The binder covered a mostly helical surface of a poxvirus apoptosis regulator, a Bcl-2 homolog. That surface took in the start of the target chain, a loop leading into a helix near its middle, and a long helix toward its end. The binder was a nanobody, numbered here sequentially rather than by an antibody scheme.

Target sequence: MDTKLFRETKDVLLSYIKYKHCSLIDCNKVTELNISNNLLNDQIINKINECKYSKNIYNSIIEIINNFSEWNVCIIILHITDILSLYYLHTKNNINDLITLISAALMEKNYNWMINNNGWDGFINFLK

Starting nanobody: EVQLVESGGGLVQAGGSLRLSCVASGITISNSPMAWYRQPPGNERDWVATIARKFKYYADSVKGRFTVSRDNAKNTLYLQMNSLEPEDTATYYCWDMGSLIWGQGTLVTVSS

Predicted structure:
Amino acid sequence: MDTKLFRETKDVLLSYIKYKHCSLIDCNKVTELNISNNLLNDQIINKINECKYSKNIYNSIIEIINNFSEWNVCIIILHITDILSLYYLHTKNNINDLITLISAALMEKNYNWMINNNGWDGFINFLK
Amino acid sequence: EVQLVESGGGLVQAGGSLRLSCVASGITISNSPMAWYRQPPGNERDWVATIARKFKYYADSVKGRFTVSRDNAKNTLYLQMNSLEPEDTATYYCWDMGSLIWGQGTLVTVSS
């Protein structure tokens, strides 16, 4: 298994947190990512928020992202990161632990797709 | 009620090997993603390795030298550390990503 994509994922998620929550975290070296809200609805937002109280937050994230495929998995992961990191920042929980957890969930679902489609560079091209 | 207990740390000469254990109670870890972290003296906690259902991931600084594994029958996570260097000196923690529980840590000291 190539750990380069896992490390890159952690870097992307940290950058996205800095982009979304600049008032709460040092936002040096922020890469702007404009992603659509089209995949979000109240049911999905509620499921993401319920992850805070789950007995197994990893499995809860997996259940959410299993409803998506291809680059839409990456979009949903970024929305999960946005919502959960805001909670972690306000409760003074360790953001890097959250990043590691969400990155592992993305790799479990989407590693093979991403490797075959140029990884995060492929995602950036998809967003253009 | 959920506990992770690390053991196997100690003093070792550079180039040596150690195997750390993390015994879980109150949860079953066989399908749970888990990680090893380390905190060098006076520094922030650094990610070392992650084990998930299908995959293992390593920090660049330990890749090729460290191996993460688990024994489902003993409900235990392991970190095999080979070719140890003085910069590997740290307190090593195991972490269960599902329950968000951390162990207490085990100290590894690598002398030159």
């Amino acid at each position: 298994m190539d750990t380069k994509l896992f490390r890159e994922t952690k870097d992307v998620l940290l950058s996205y947190i800095k982009y979304k929550h600049c008032s709460l975290i040092d936002c040096n070296k922020v890469t702007e990512l404009n992603i659509s809200n089209n995949l979000l609805n109240d049911q999905i937002i509620n499921k993401i928020n319920e992850c805070k109280y789950s007995k197994n937050i990893y499995n809860s994230i997996i259940e959410i992202i299993n409803n998506f495929s291809e680059w839409n998995v990456c979009i949903i992961i970024l929305h999960i990161t946005d919502i959960l990191s805001l909670y972690y920042l306000h409760t003074k929980n360790n953001i890097n632990d959250l990043i590691t957890l969400i990155s592992a969930a993305l790799m479990e679902k989407n590693y093979n797709w991403m490797i075959n489609n140029n990884g995060w560079d492929g995602f950036i091209n998809f967003l253009k | 009620e959920v506990q992770l207990v690390e053991s196997g740390g100690g003093l070792v000469q550079a180039g040596g090997s150690l195997r750390l254990s993390c015994v879980a109670s109150g949860i079953t870890i066989s399908n749970s993603p888990m990680a090893w972290y380390r905190q060098p003296p006076g520094n922030e906690r650094d990610w070392v390795a992650t084990i998930a259902r299908k995959f293992k991931y390593y920090a660049d600084s330990v890749k090729g030298r460290f191996t993460v594994s688990r024994d489902n029958a003993k409900n235990t996570l392991y970190l095999q550390m080979n070719s140890l260097e003085p910069e590997d000196t740290a307190t090593y923690y195991c972490w269960d990503m599902g329950s968000l529980i951390w162990g207490q840590g085990t100290l590894v000291t690598v002398s030159s």

All structures and binding outcomes were computed, and none was measured at the bench.

In the starting design, the binder's W47, F55 and Y57 lay against the target's M1, T3, F6 and M107, while CDR3 met the target's I57, D97, T100 and L101. Binder R45 and D60 formed salt bridges with target D97 and R7. Each variant was made from, and compared with, the working design, meaning the best so far.

As I read it, S99P+L100I was a predicted loss for binding. Binder S99 had grazed target K55, and L100 had rested on target I57. The variant could not be placed reliably, so its contacts offered no explanation.

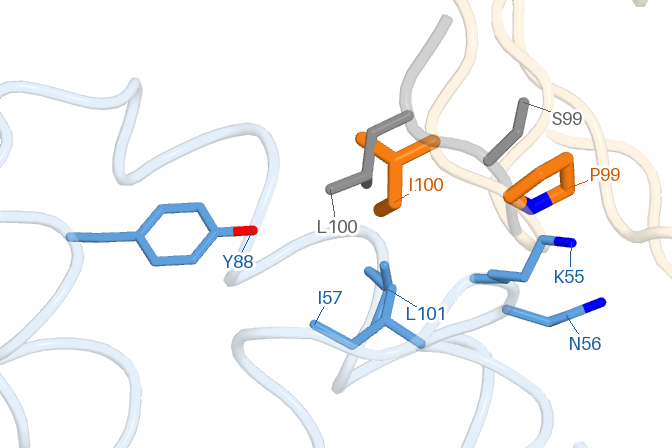
S99P+L100I near target K55, I57 and L101, with old side chains gray, new ones orange and target residues blue. Only one of the repeated predictions is pictured each time, with dashes for its possible hydrogen bonds; the text follows the consensus of the predictions, so the two can differ.

When W95F+L100H was introduced, predicted binding held about steady. Binder W95 had covered target D97, T100 and L101, whereas the smaller F95 only brushed D97, and H100 gave up target I57. A new contact between binder F55 and target Y111 may have compensated. Neither change was kept.

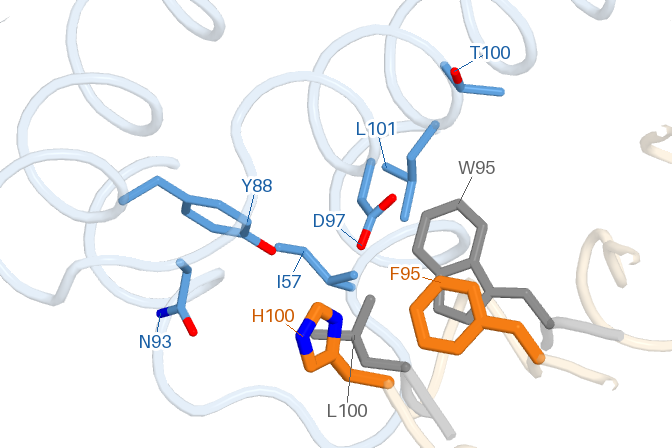
W95F+L100H beside target I57, D97, T100 and L101.

Predicted engagement of the target intensified with F55M+Y57F. Binder F55 had packed only on target M1, but the flexible methionine also reached M107, E108 and Y111. F57 kept the tyrosine's contacts with target M1, T3, F6 and M107 and added Y111. Two nonpolar side chains seemed to suit this largely hydrophobic patch, and both entered the working design.

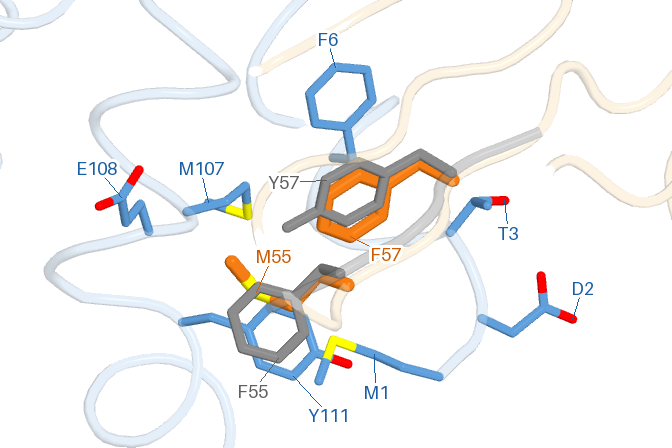
F55M+Y57F among target M1, F6, M107 and Y111.

F57V+Y58R came out as a large predicted loss. Valine held target M1 and F6 but lost T3, M107 and Y111, presumably being too short to span the patch. Binder Y58 had made backbone-mediated hydrogen bonds with target T3 and R7, whereas R58 hardly touched T3. Either change could have been responsible.

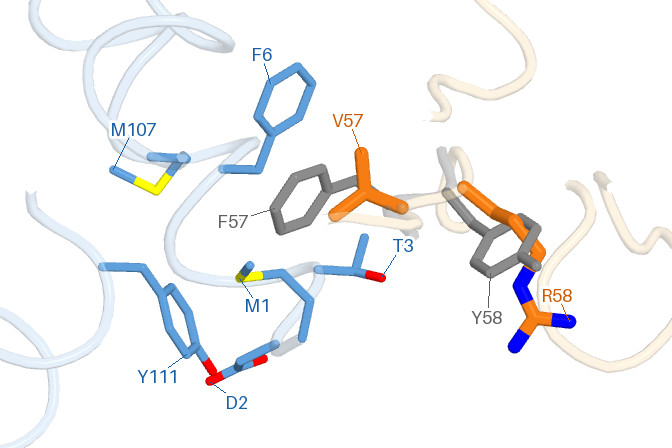
F57V+Y58R with target M1, T3, F6 and M107.

With M55F+F57E, the model showed looser binding. Binder F55 exchanged target E108 and Y111 for F6 and A104. E57 formed salt bridges with target R7 and K10 but left M1, M107 and Y111, and binder D60 lost its own bridge to R7. The new charge pairs apparently did not repay what was surrendered.

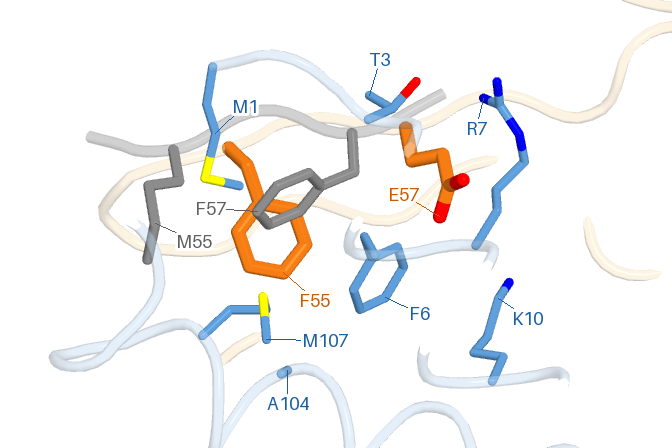
M55F+F57E with target F6, R7, K10 and M107.

Computed engagement waned sharply for P33Q+F57R. Binder P33 had leaned on target Y58, and F57 had filled the patch around target F6. No dependable pose emerged, though a positive charge would plausibly sit badly on that nonpolar surface.

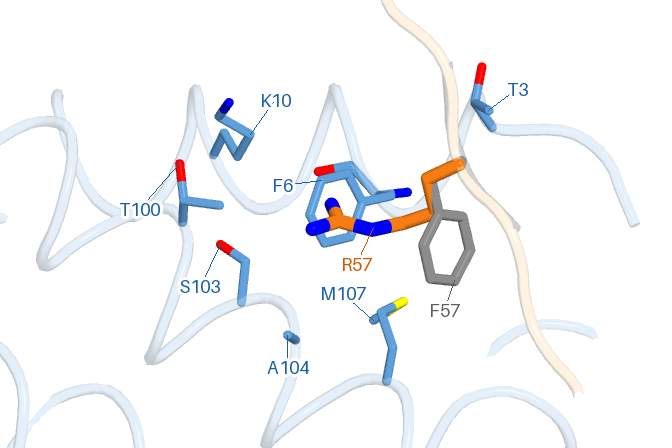
F57R near target F6, K10 and M107, with the variant laid onto the earlier design's pose.

To my eye, F57I+G98Y was a heavy loss for predicted binding. It removed the binder's ring from the patch around target F6 and put a bulky one where glycine had skimmed target K55 through Y58. The pose was too uncertain to show which mattered.

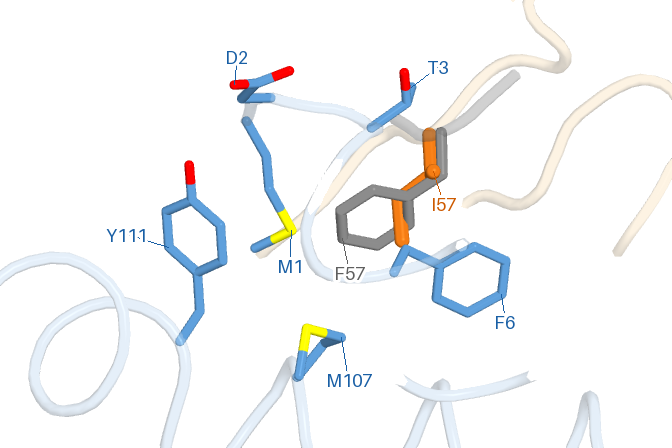
F57I with target M1, F6, M107 and Y111.

Introducing P33R+T50W loosened modelled binding. Binder R33 kept the contact with target Y58 and added a salt bridge to E108, while W50 extended the threonine's reach from target F6 to A104 and M107. Binder D60 stopped packing on target R7, but the contacts did not clearly explain the decline.

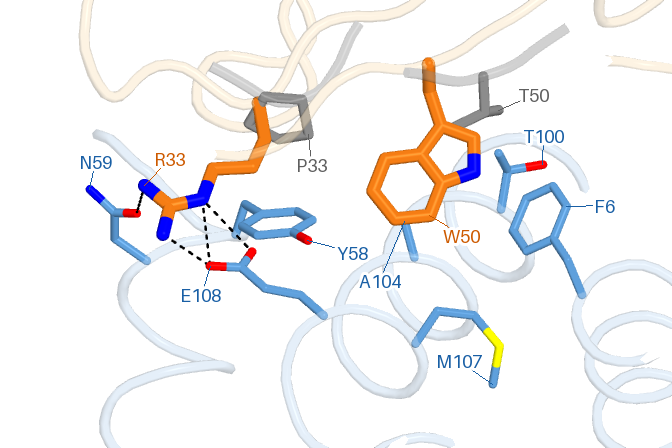
P33R+T50W with target F6, Y58, M107 and E108.

The P33A+S99T variant was predicted to engage the target far more strongly. Binder A33 sat on target Y58 as proline had, and T99 just reached target K55, where serine had no steady contact. Nearby, binder M97 traded target T100 for Y58, and G98 regained a backbone hydrogen bond with target I57 that the starting design had made. The loops may have settled better, although such modest shifts hardly explained the size of the gain. Both changes were carried forward.

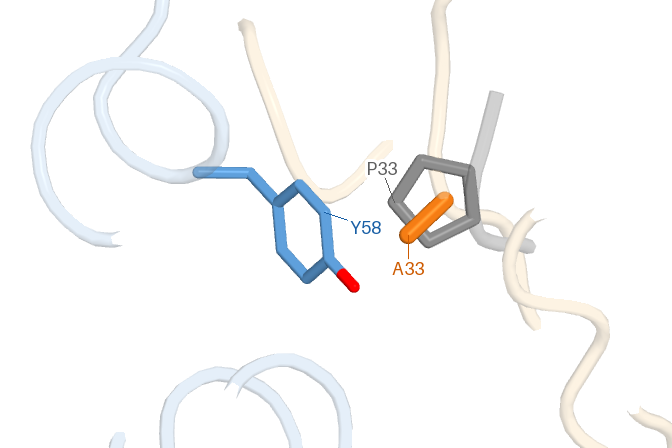
P33A beside target Y58.

I counted A52V+K56T as a predicted gain. Binder A52 had only skirted target Y58, A104 and E108, whereas valine packed against E108, perhaps filling a small gap. T56, like the lysine, stayed at the fringe of target M1 and T3. Hydrogen bonds also appeared from binder Y37 to target D97 and, through backbone, between binder Y58 and target R7. This became the working design.

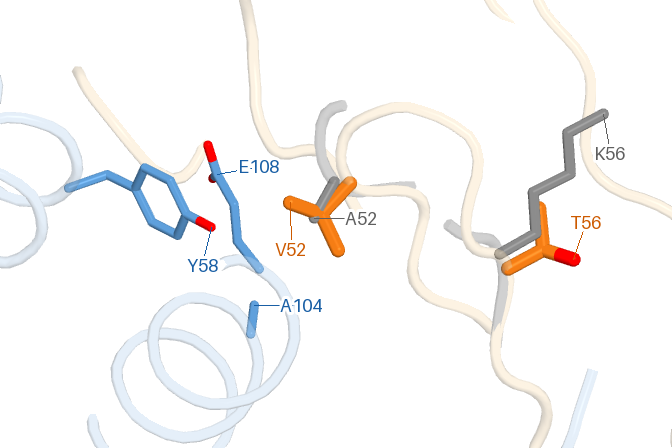
A52V+K56T with target Y58, A104 and E108.

Once V52R+F57Y went in, predicted binding was much looser. Binder R52 made a salt bridge with target E108, but the pose shifted. Y57 touched only target M1 and E108, abandoning F6, M107 and Y111, and binder Y37 lost its hydrogen bonds to target D97 and T100. The long arginine may not have fitted the original arrangement.

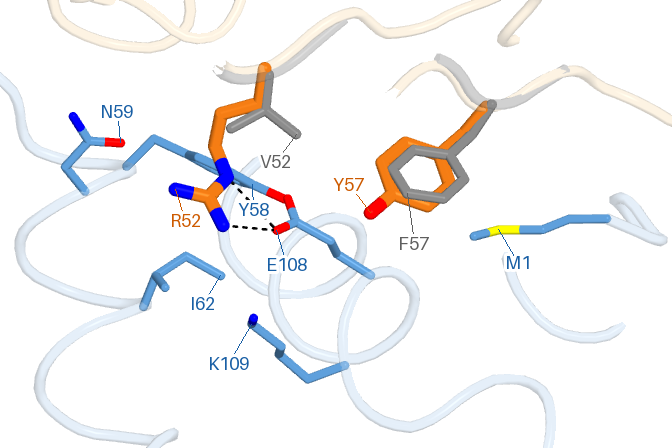
V52R+F57Y with target M1, Y58 and E108, the old binder laid onto the new pose.

Modelled engagement fell steeply with V52K+L100I. Binder V52 had packed on target E108 and L100 on target I57, and the variant had no trustworthy pose. Both long, positive residues tried at 52 had now accompanied large losses, but L100I had also been part of an earlier loss.

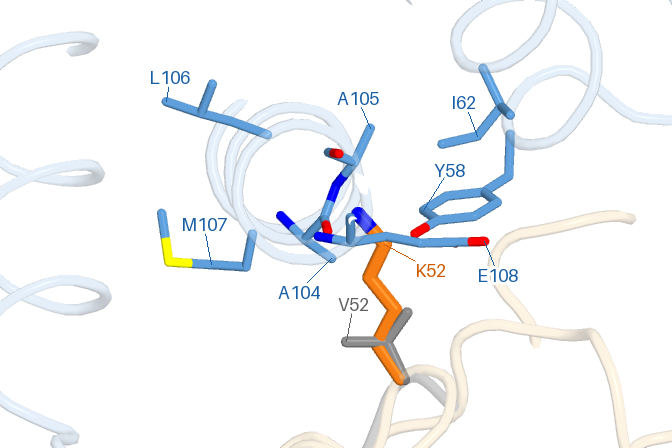
V52K near target Y58, A104 and E108, with the variant laid onto the earlier design's pose.

M55L+F57Y amounted to a large predicted loss. Binder L55 retained target M1 but not M107, E108 or Y111, and Y57 kept most of the phenylalanine's partners but released M1. Branched leucine may have lacked methionine's reach, or the added hydroxyl may have been awkward to bury.

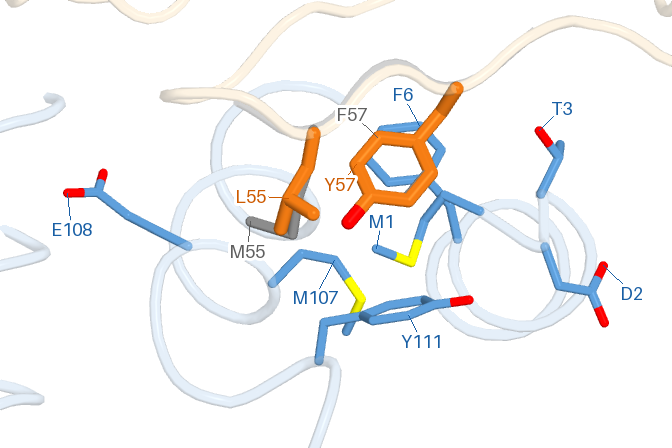
M55L+F57Y among target M1, F6, M107 and Y111.

With I29V+M55F in place, computed binding stayed about the same. Binder position 29 had no steady target contact either way. F55 lost target M107 but held M1, E108 and Y111. That tolerance suggested that position 57 had mattered more in the earlier pairs exchanging methionine and phenylalanine at 55. The working design was unchanged.

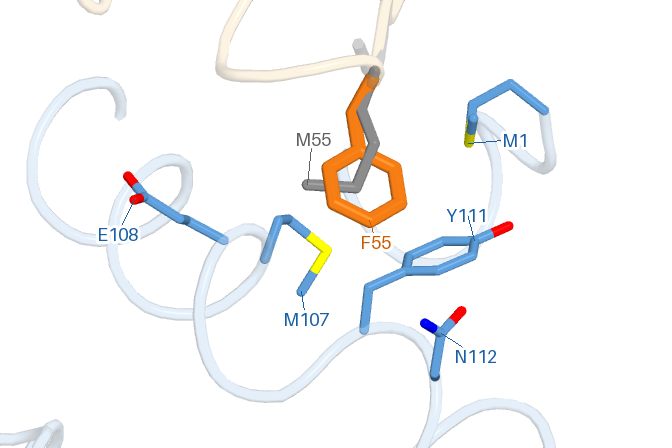
M55F with target M1, M107, E108 and Y111.

Predicted engagement persisted essentially unchanged for T56V+Y58F. Binder V56 remained at the edge of target M1 and T3, and F58 kept the backbone-mediated bond with target T3 while losing the one with R7. Neither hydroxyl appeared essential, and the variant was not adopted.

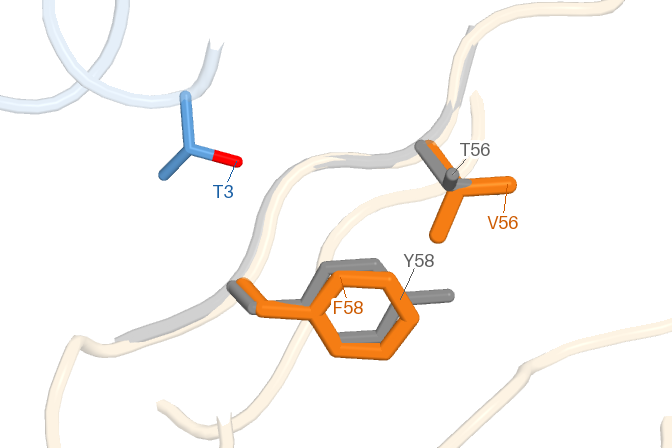
T56V+Y58F beside target T3.

I read M55P+T56M as a major predicted loss. Binder P55 merely grazed target M107, giving up methionine's packing on M1, E108 and Y111, and M56 only brushed target D2. Binder F57 also lost target T3. Short, rigid proline probably left the patch uncovered and may have distorted CDR2.

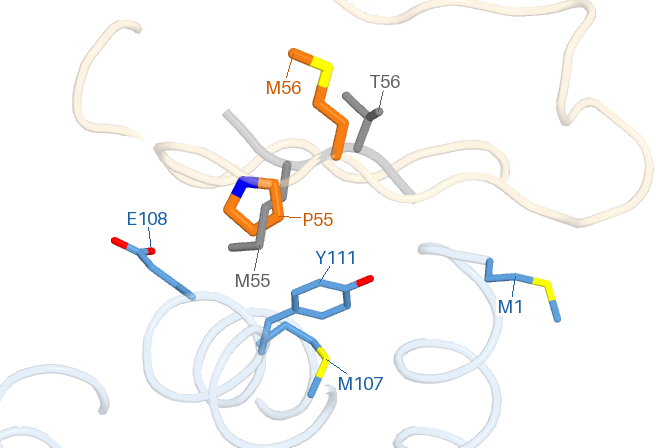
M55P+T56M with target M1, M107, E108 and Y111.

Introducing T50I+G98F gave looser predicted binding. Binder I50 packed on target F6 as threonine had. F98 lay against target N56, Y58 and N59, but the glycine's backbone hydrogen bond to target I57 was gone. The ring may have held CDR3 off that loop, and binder F57 also lost target T3.

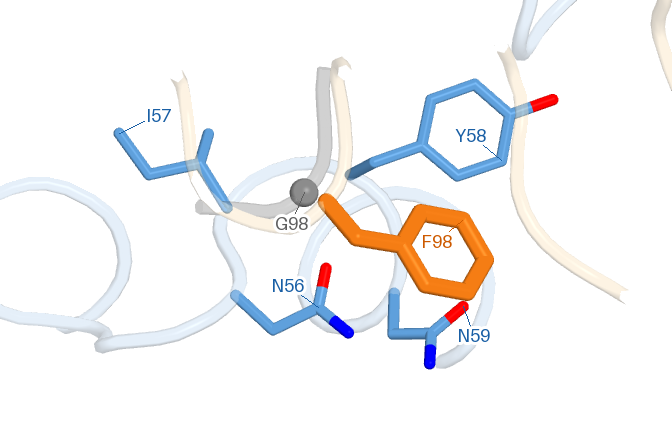
G98F with target N56, I57, Y58 and N59.

The best design overall carried P33A+A52V+F55M+K56T+Y57F+S99T. It was predicted to bind far better than the start, with a confidently modelled interface.

Final nanobody: EVQLVESGGGLVQAGGSLRLSCVASGITISNSAMAWYRQPPGNERDWVATIVRKMTFYADSVKGRFTVSRDNAKNTLYLQMNSLEPEDTATYYCWDMGTLIWGQGTLVTVSS

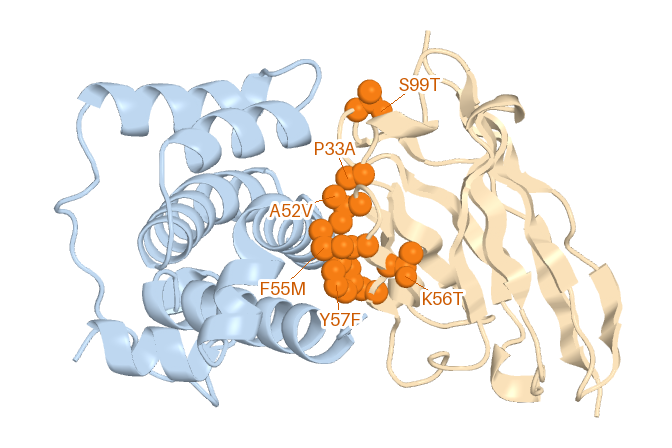
The final complex, with the target pale blue, the binder pale orange and side chains that differ from the start as orange spheres.

Because changes came in pairs, the preferences at single positions remained inferences. Most consistently, the predictions favored broad nonpolar cover of target M1, F6, M107 and Y111, supplied by phenylalanine at binder 57 and methionine or phenylalanine at 55. Every variant that replaced F57 fared worse, whether with an aliphatic residue, a charged one or tyrosine.

Near target Y58 and E108, the predictions favored compact residues: alanine at binder 33 and valine at 52. Along the target's I57 they favored glycine at binder 98, with its backbone hydrogen bond, followed by threonine and leucine. Binder Y37, R45, W95 and W102 held the region around target D97, W47 and T50 met target F6, and D60 paired with target R7, though most of these were never varied. Binder 29 and 56 tolerated valine, and 58 tolerated phenylalanine.

The predictions disfavored leucine or proline at binder 55, bulky residues at 33 and 98, and long positive ones at 52. New salt bridges at 33, 52 and 57 all came with weaker predicted binding, so close nonpolar fit appeared to be worth more on this surface than added charge pairs.